User: The target is an SCP2 domain-containing protein.

Target sequence: MSEMTSIEISAEVRDRLNHLRVHPRETYSDLLSRLASRVQTEQPSWRVPLIYVRIQGTIRELERPIEISIEMDGEEYILYNHEYRLLAAAPDLSQGLKDIVDEFEENWDDFVLQDESTLLAGALELKEKLLSLLPGEA

Starting nanobody, numbered sequentially: QLQLVESGGGLVQAGGSLRLSCTASGSTLGMGWFRQGPGKEREFVAYIGNRYGNTYYADSVKGRFTISRDNAKNTLYLQMNSLKSEDTAVYYCAAVTTPTAYVFDVWGKGTRVTVSS

Here is the predicted structure of the unmutated complex.
Amino acid sequence: MSEMTSIEISAEVRDRLNHLRVHPRETYSDLLSRLASRVQTEQPSWRVPLIYVRIQGTIRELERPIEISIEMDGEEYILYNHEYRLLAAAPDLSQGLKDIVDEFEENWDDFVLQDESTLLAGALELKEKLLSLLPGEA
Amino acid sequence: QLQLVESGGGLVQAGGSLRLSCTASGSTLGMGWFRQGPGKEREFVAYIGNRYGNTYYADSVKGRFTISRDNAKNTLYLQMNSLKSEDTAVYYCAAVTTPTAYVFDVWGKGTRVTVSS
């Protein structure tokens, strides 16, 4: 068992770390360990171009492909695109891609379909980026 | 099984032009060109959509490259003008055969383009 310690970080840094979590139960220790492993060791990685997504139950062709980065973390694939706030972990790539598409649909519901008066500046930027991928949906 | 065969690669001087072709053995949905330069990750170059024929280009090639498609011949083209040394890469044709795969699910073997200074 590793000895537990503590570090002091600003609220701004804490908020940035929270946005990098892969799921709600990931502790800060797990998050920092994962990030440190990426910096200290090169992992096999590649990208696949996502071109179809689902919004409101309907499959839609994107205006352009977006690159989904894929890394191995032990026995799981980690799939992500930070620009569009997409992140998934899965035991195989097919499931990971389905999870990414589920997250895209959730982001559409949470940021594109919401009243702009309820969105902060970062969320408004994401809304604009998502709309650029499906410009006929505005 | 759907197959994609690229052709038209070769050696060309900077500032020159080259036209790549990609013939599909059957019908596809959207099609695109990707490239992988020496020591680099594969990157998107250009896309042409299936239904409306919308085109989209990577910023690095916008204004210099033109993607087009002849559906009657199942052939995708990439006209590359004003070539730069940075355009040196293996160019891959890719196609979507089913929307529920979400990604380009068929790839060609690639054709090499070398731009000499």

Expert: Every structure and binding outcome here is a computed prediction, not a measurement.

User: Is G30V likely to make the binder stickier toward the target?

Expert: Yes, it is predicted to be stickier. The glycine, in the binder's CDR1 loop, only grazes target E61, whereas valine packs against target I51, Y52 and E61. Filling that space seems to outweigh losses elsewhere, including binder E41's salt bridge to target R47. This variant becomes the parent for further mutations.

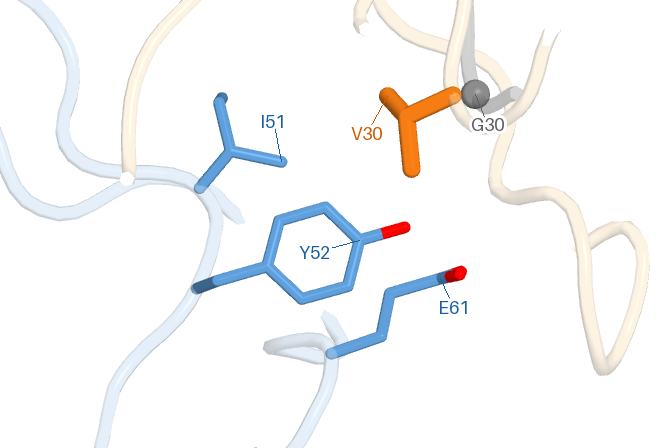
G30V beside target I51, Y52 and E61, with the old side chain gray, the new one orange and target residues blue. The close-ups each come from a single predicted structure, whose polar contacts are dashed; the description keeps to bonds found in a majority of the models.

User: Tell me whether R51T with V96F affects binding.

Expert: It seems to: predicted binding improves, and both carry forward. In CDR2, threonine keeps arginine's backbone hydrogen bond to target E61 and adds a side-chain bond and packing there. In CDR3, phenylalanine touches target I51 and Y52, as valine does. The closer hold on E61 is a plausible cause, but neither mutation is tested alone.

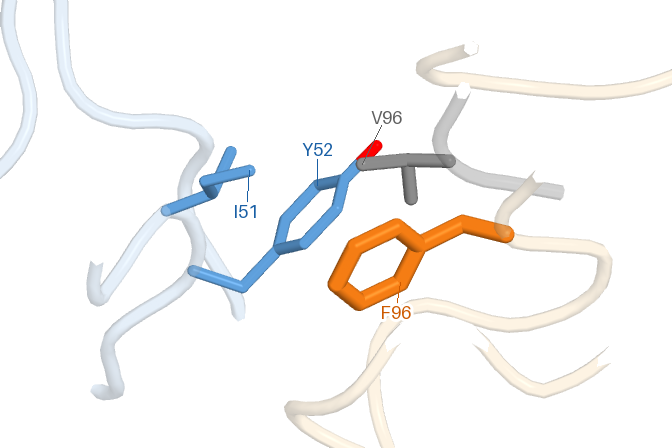
V96F beside target I51 and Y52.

User: Would N54Q with F104W be worth keeping for binding purposes?

Expert: Not especially; modelled binding barely changes, so the parent stays. Glutamine trades asparagine's hydrogen bond to the target E63 backbone for bonds to target E61 and the L62 backbone, while resting against E63. Tryptophan meets target I51 just as phenylalanine does. Extra contacts need not bring a net gain.

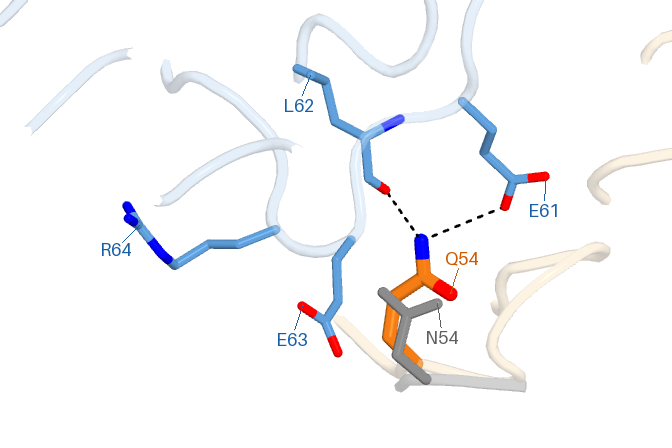
N54Q beside target E61, L62, E63 and R64.

User: Is binding enhanced or diminished in the V30A variant?

Expert: It is predicted to be diminished. Valine packs against target I51 and Y52; alanine still touches I51 but holds Y52 only through a backbone hydrogen bond. A lone methyl group probably offers this site too little, and the parent keeps V30.

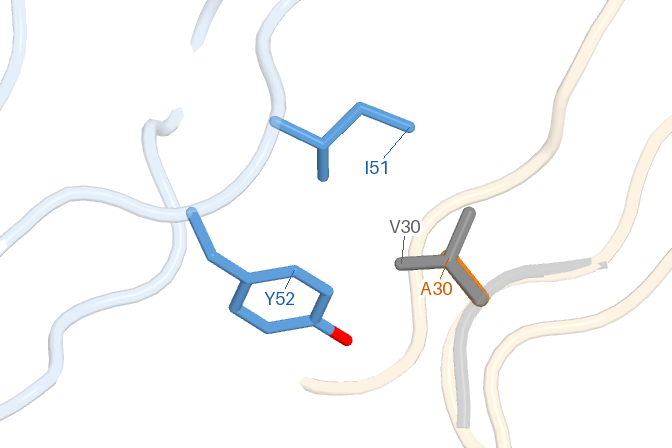
V30A beside target I51 and Y52, with the old binder overlaid on the new pose.

User: How would you describe the impact of G49S on binding?

Expert: Positive, according to the prediction. This CDR2 glycine hardly reaches target E61, while serine hydrogen-bonds to it, a natural pairing of hydroxyl and carboxylate that may explain the gain. Nearby, binder Y56 replaces N54 in bonding to the target E63 backbone. S49 joins the parent.

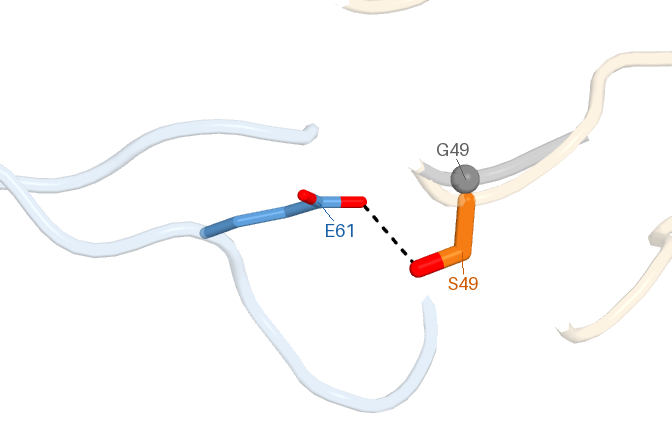
G49S beside target E61.

User: Evaluate the effect of P99V on affinity.

Expert: Predicted affinity decreases, so P99 stays. Both residues lie against target Y52 and I59, and binder Y102 even gains contact with target K98, so the contacts don't explain the drop. Proline's rigid ring may help hold CDR3 in shape.

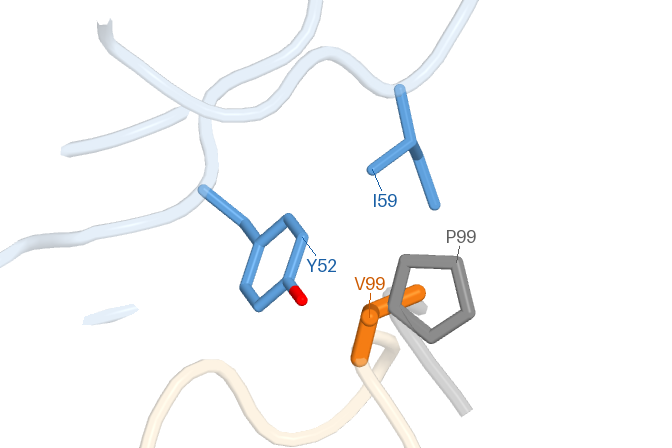
P99V beside target Y52 and I59.

User: Is L29Y likely to make the binder stickier?

Expert: No, it is expected to be less sticky, and L29 remains. Either CDR1 residue only brushes target Y52. In CDR2, however, binder N50 loses its backbone hydrogen bond to target E61, and binder Y52 shifts from target L62 and E63 to E61. The larger ring may disturb the neighboring loop.

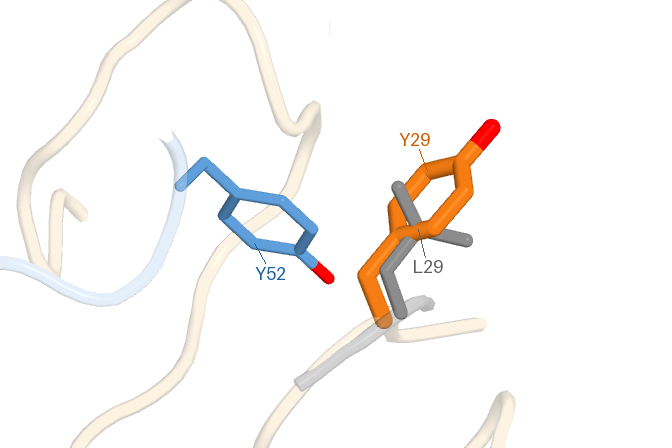
L29Y beside target Y52.

User: Tell me whether V30W with T51K affects binding.

Expert: It seems to: computed binding weakens greatly, and the parent stands. In the parent, V30 sits against target I51 and Y52, and T51 hydrogen-bonds to target E61. The variant cannot be placed reliably on the target, so its contacts are unknown. Crowding by the larger side chains is plausible, though either could be responsible.

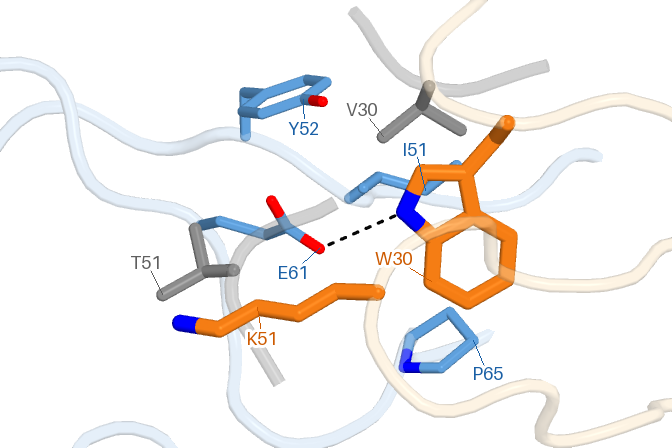
V30W and T51K with target I51, Y52, E61 and P65.

User: If T51S, F96V and T98S were adopted, would they be worth keeping?

Expert: No, predicted binding declines with them. S51 gives up threonine's hydrogen bonds and packing with target E61, and V96 keeps target Y52 but loses I51. Neither residue at binder position 98 makes a lasting contact. Binder Y102 gains backbone hydrogen bonds with target I51 and Y52, apparently too little compensation.

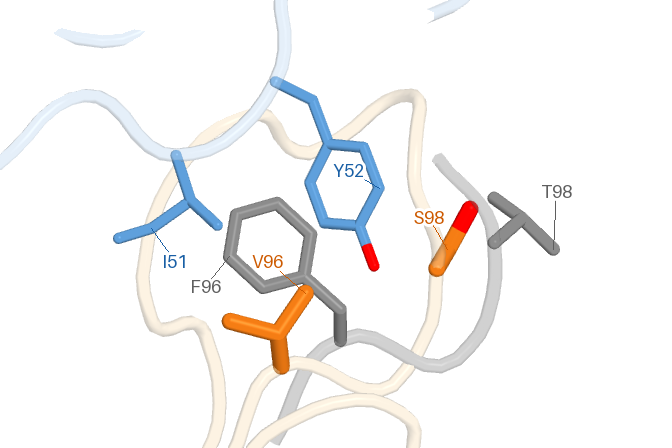
F96V and T98S with target I51 and Y52.

User: Is binding enhanced or diminished with F96I and V103I?

Expert: It is sharply diminished in the prediction, so the pair is dropped. I96 retains phenylalanine's contacts with target I51 and Y52, and I103 adds target V48 and L50 to valine's contact with L97. Yet binder V30, F44 and N50 lose their respective contacts with target I51, P49 and E61. The reshaped CDR3 may seat the rest of the binder less well.

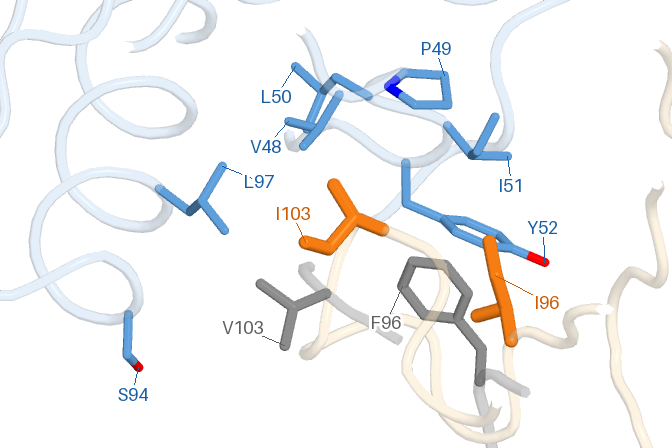
V103I and F96I with target V48, L50, I51, Y52 and L97.

User: How would you describe the impact of T55P, F96I and T100E?

Expert: Positive, by the prediction, and all three enter the parent. Binder position 55 has no stable contact before or after, and I96 preserves packing with target I51 and Y52. E100 leans on target I59, which threonine scarcely reaches. Binder Y102 also gains backbone hydrogen bonds with target I51 and Y52, and binder V103 reaches target L50. CDR3 may fit better overall, but no single mutation can take the credit.

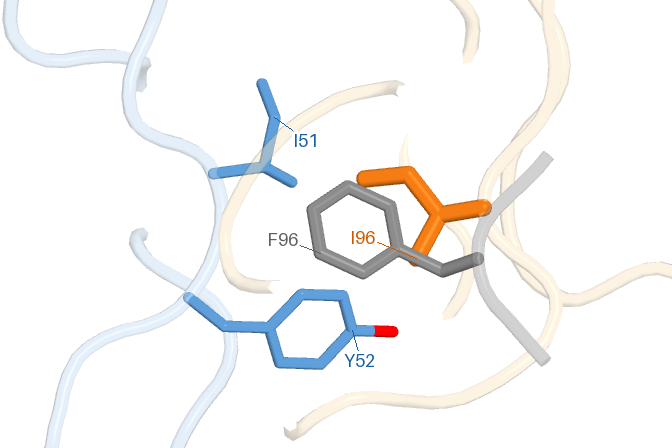
F96I beside target I51 and Y52.

User: Evaluate the effect of V103I alone on affinity.

Expert: Computed affinity decreases, so valine stays. It touches target L50 and L97, whereas isoleucine here touches only L97. Binder Y102 loses its backbone bonds to target I51 and Y52, and binder P99 leaves target I59. One extra carbon may be enough to nudge CDR3 out of alignment.

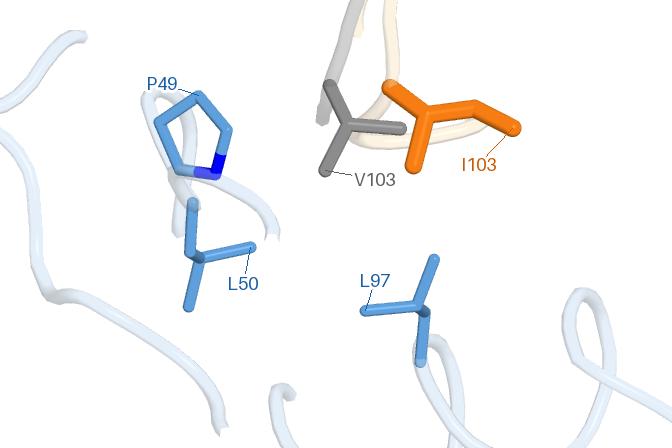
V103I beside target P49, L50 and L97.

User: Are V30N and D105N likely to make the binder stickier?

Expert: Yes, the variant is predicted to be stickier and becomes the parent. Where valine only packs against target Y52, N30 hydrogen-bonds to both Y52 and E61, its amide apparently suiting these polar partners. Binder position 105 has no persistent contact either way, though removing its negative charge could also contribute.

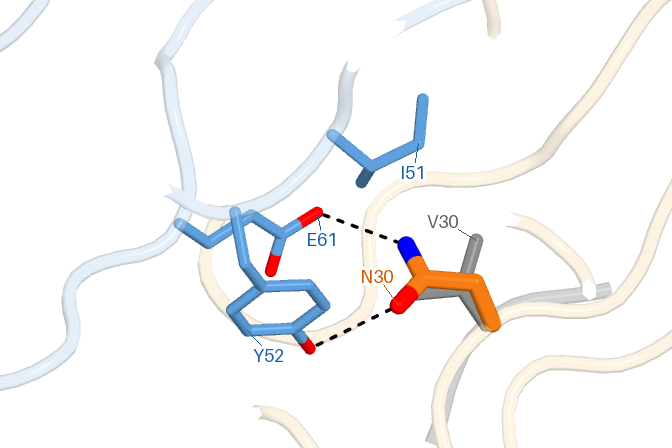
V30N beside target I51, Y52 and E61.

User: Tell me whether N50L affects binding.

Expert: It doesn't appear to in the prediction, so N50 stays. Both residues hydrogen-bond to target E61 through their backbone, which probably explains why such different side chains are tolerated. Binder Y52 loses its packing against E61 at no evident cost.

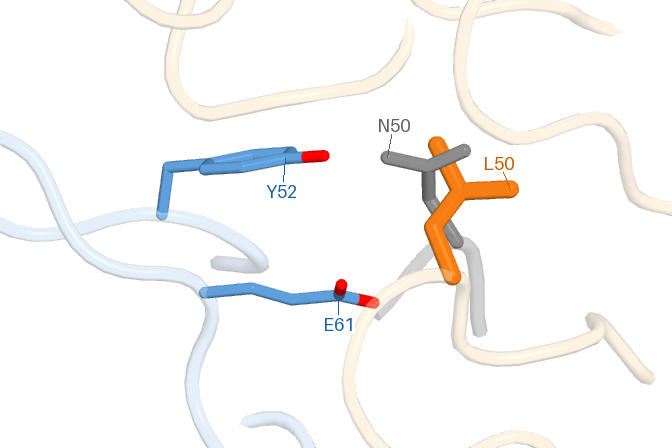
N50L beside target Y52 and E61.

User: If V103R were adopted, would it be worth keeping?

Expert: No, modelled binding declines with it. Arginine keeps target L97 but loses L50, and binder P99 and E100 both part from target I59. Together with the isoleucine result, this suggests that the nonpolar patch suits a compact side chain.

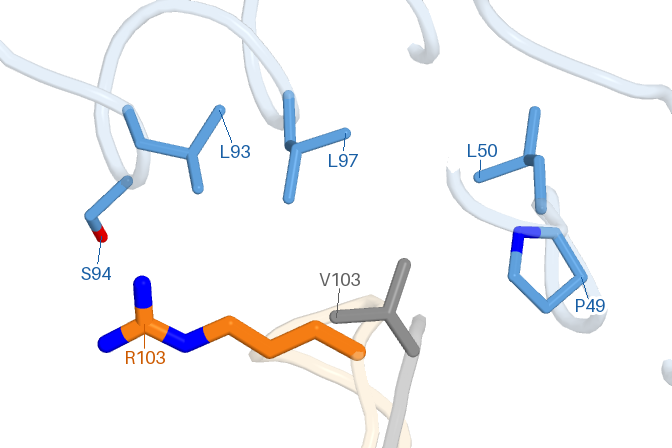
V103R beside target P49, L50, L93, S94 and L97.

User: Is binding enhanced or diminished with N30S, Y47H and Y102F?

Expert: It is predicted to be diminished, leaving the parent unchanged. S30 bonds to target E61 but no longer to Y52, while H47 keeps tyrosine's packing with target I51 and P65. F102 retains the backbone bonds but, lacking a hydroxyl, loses the hydrogen bond to target R54. Binder S49 also lets go of target E61. The lost polar contacts probably matter, though their effects cannot be separated.

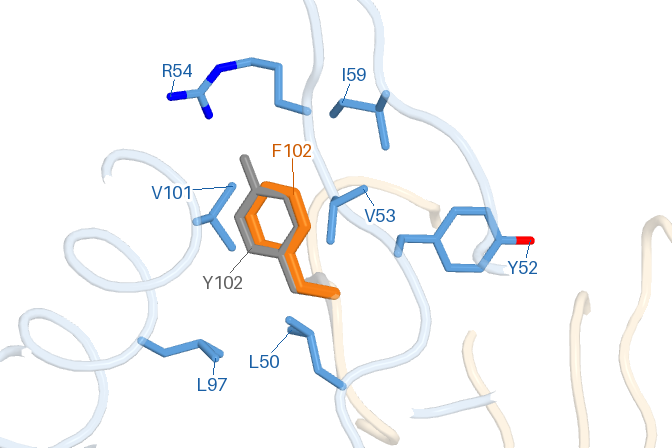
Y102F beside target Y52, V53, R54, I59 and V101.

User: Which design is best overall, and what does this target want?

Expert: The best is the variant that introduces V30N and D105N, with a confidently modelled interface and far better predicted binding than the start. Relative to the start, it carries G30N, G49S, R51T, T55P, V96I, T100E and D105N.

Final sequence: QLQLVESGGGLVQAGGSLRLSCTASGSTLNMGWFRQGPGKEREFVAYISNTYGNPYYADSVKGRFTISRDNAKNTLYLQMNSLKSEDTAVYYCAAITTPEAYVFNVWGKGTRVTVSS

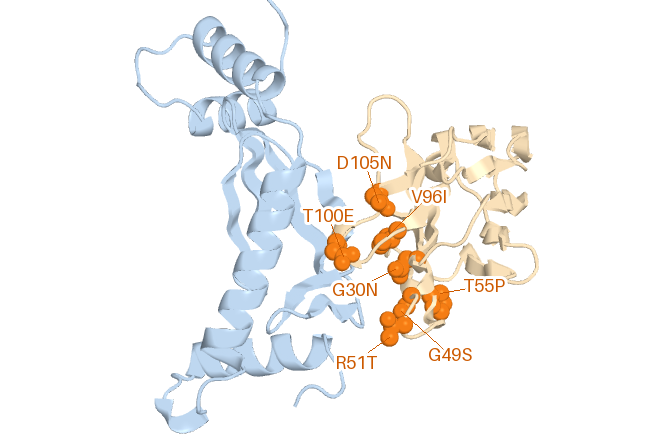
The final complex, with the target pale blue, the binder pale orange and side chains that differ from the start as orange spheres.

The predictions favor modestly sized hydrogen-bonding residues around target E61: binder N30, S49 and T51, supported by the backbone at position 50. They also favor nonpolar cover for target I51 and Y52, shared among binder Y47, I96, P99 and F104, with framework F34 and F44 against target P49.

In CDR3, the preferred arrangement has proline at 99, compact valine at 103 against target L50 and L97, and tyrosine at 102, pairing its backbone with target I51 and Y52 while its hydroxyl reaches R54. The predictions argue against alanine at binder position 30, bulky residues at 30 and 51 together, tyrosine at 29, valine at 99, and isoleucine or arginine at 103.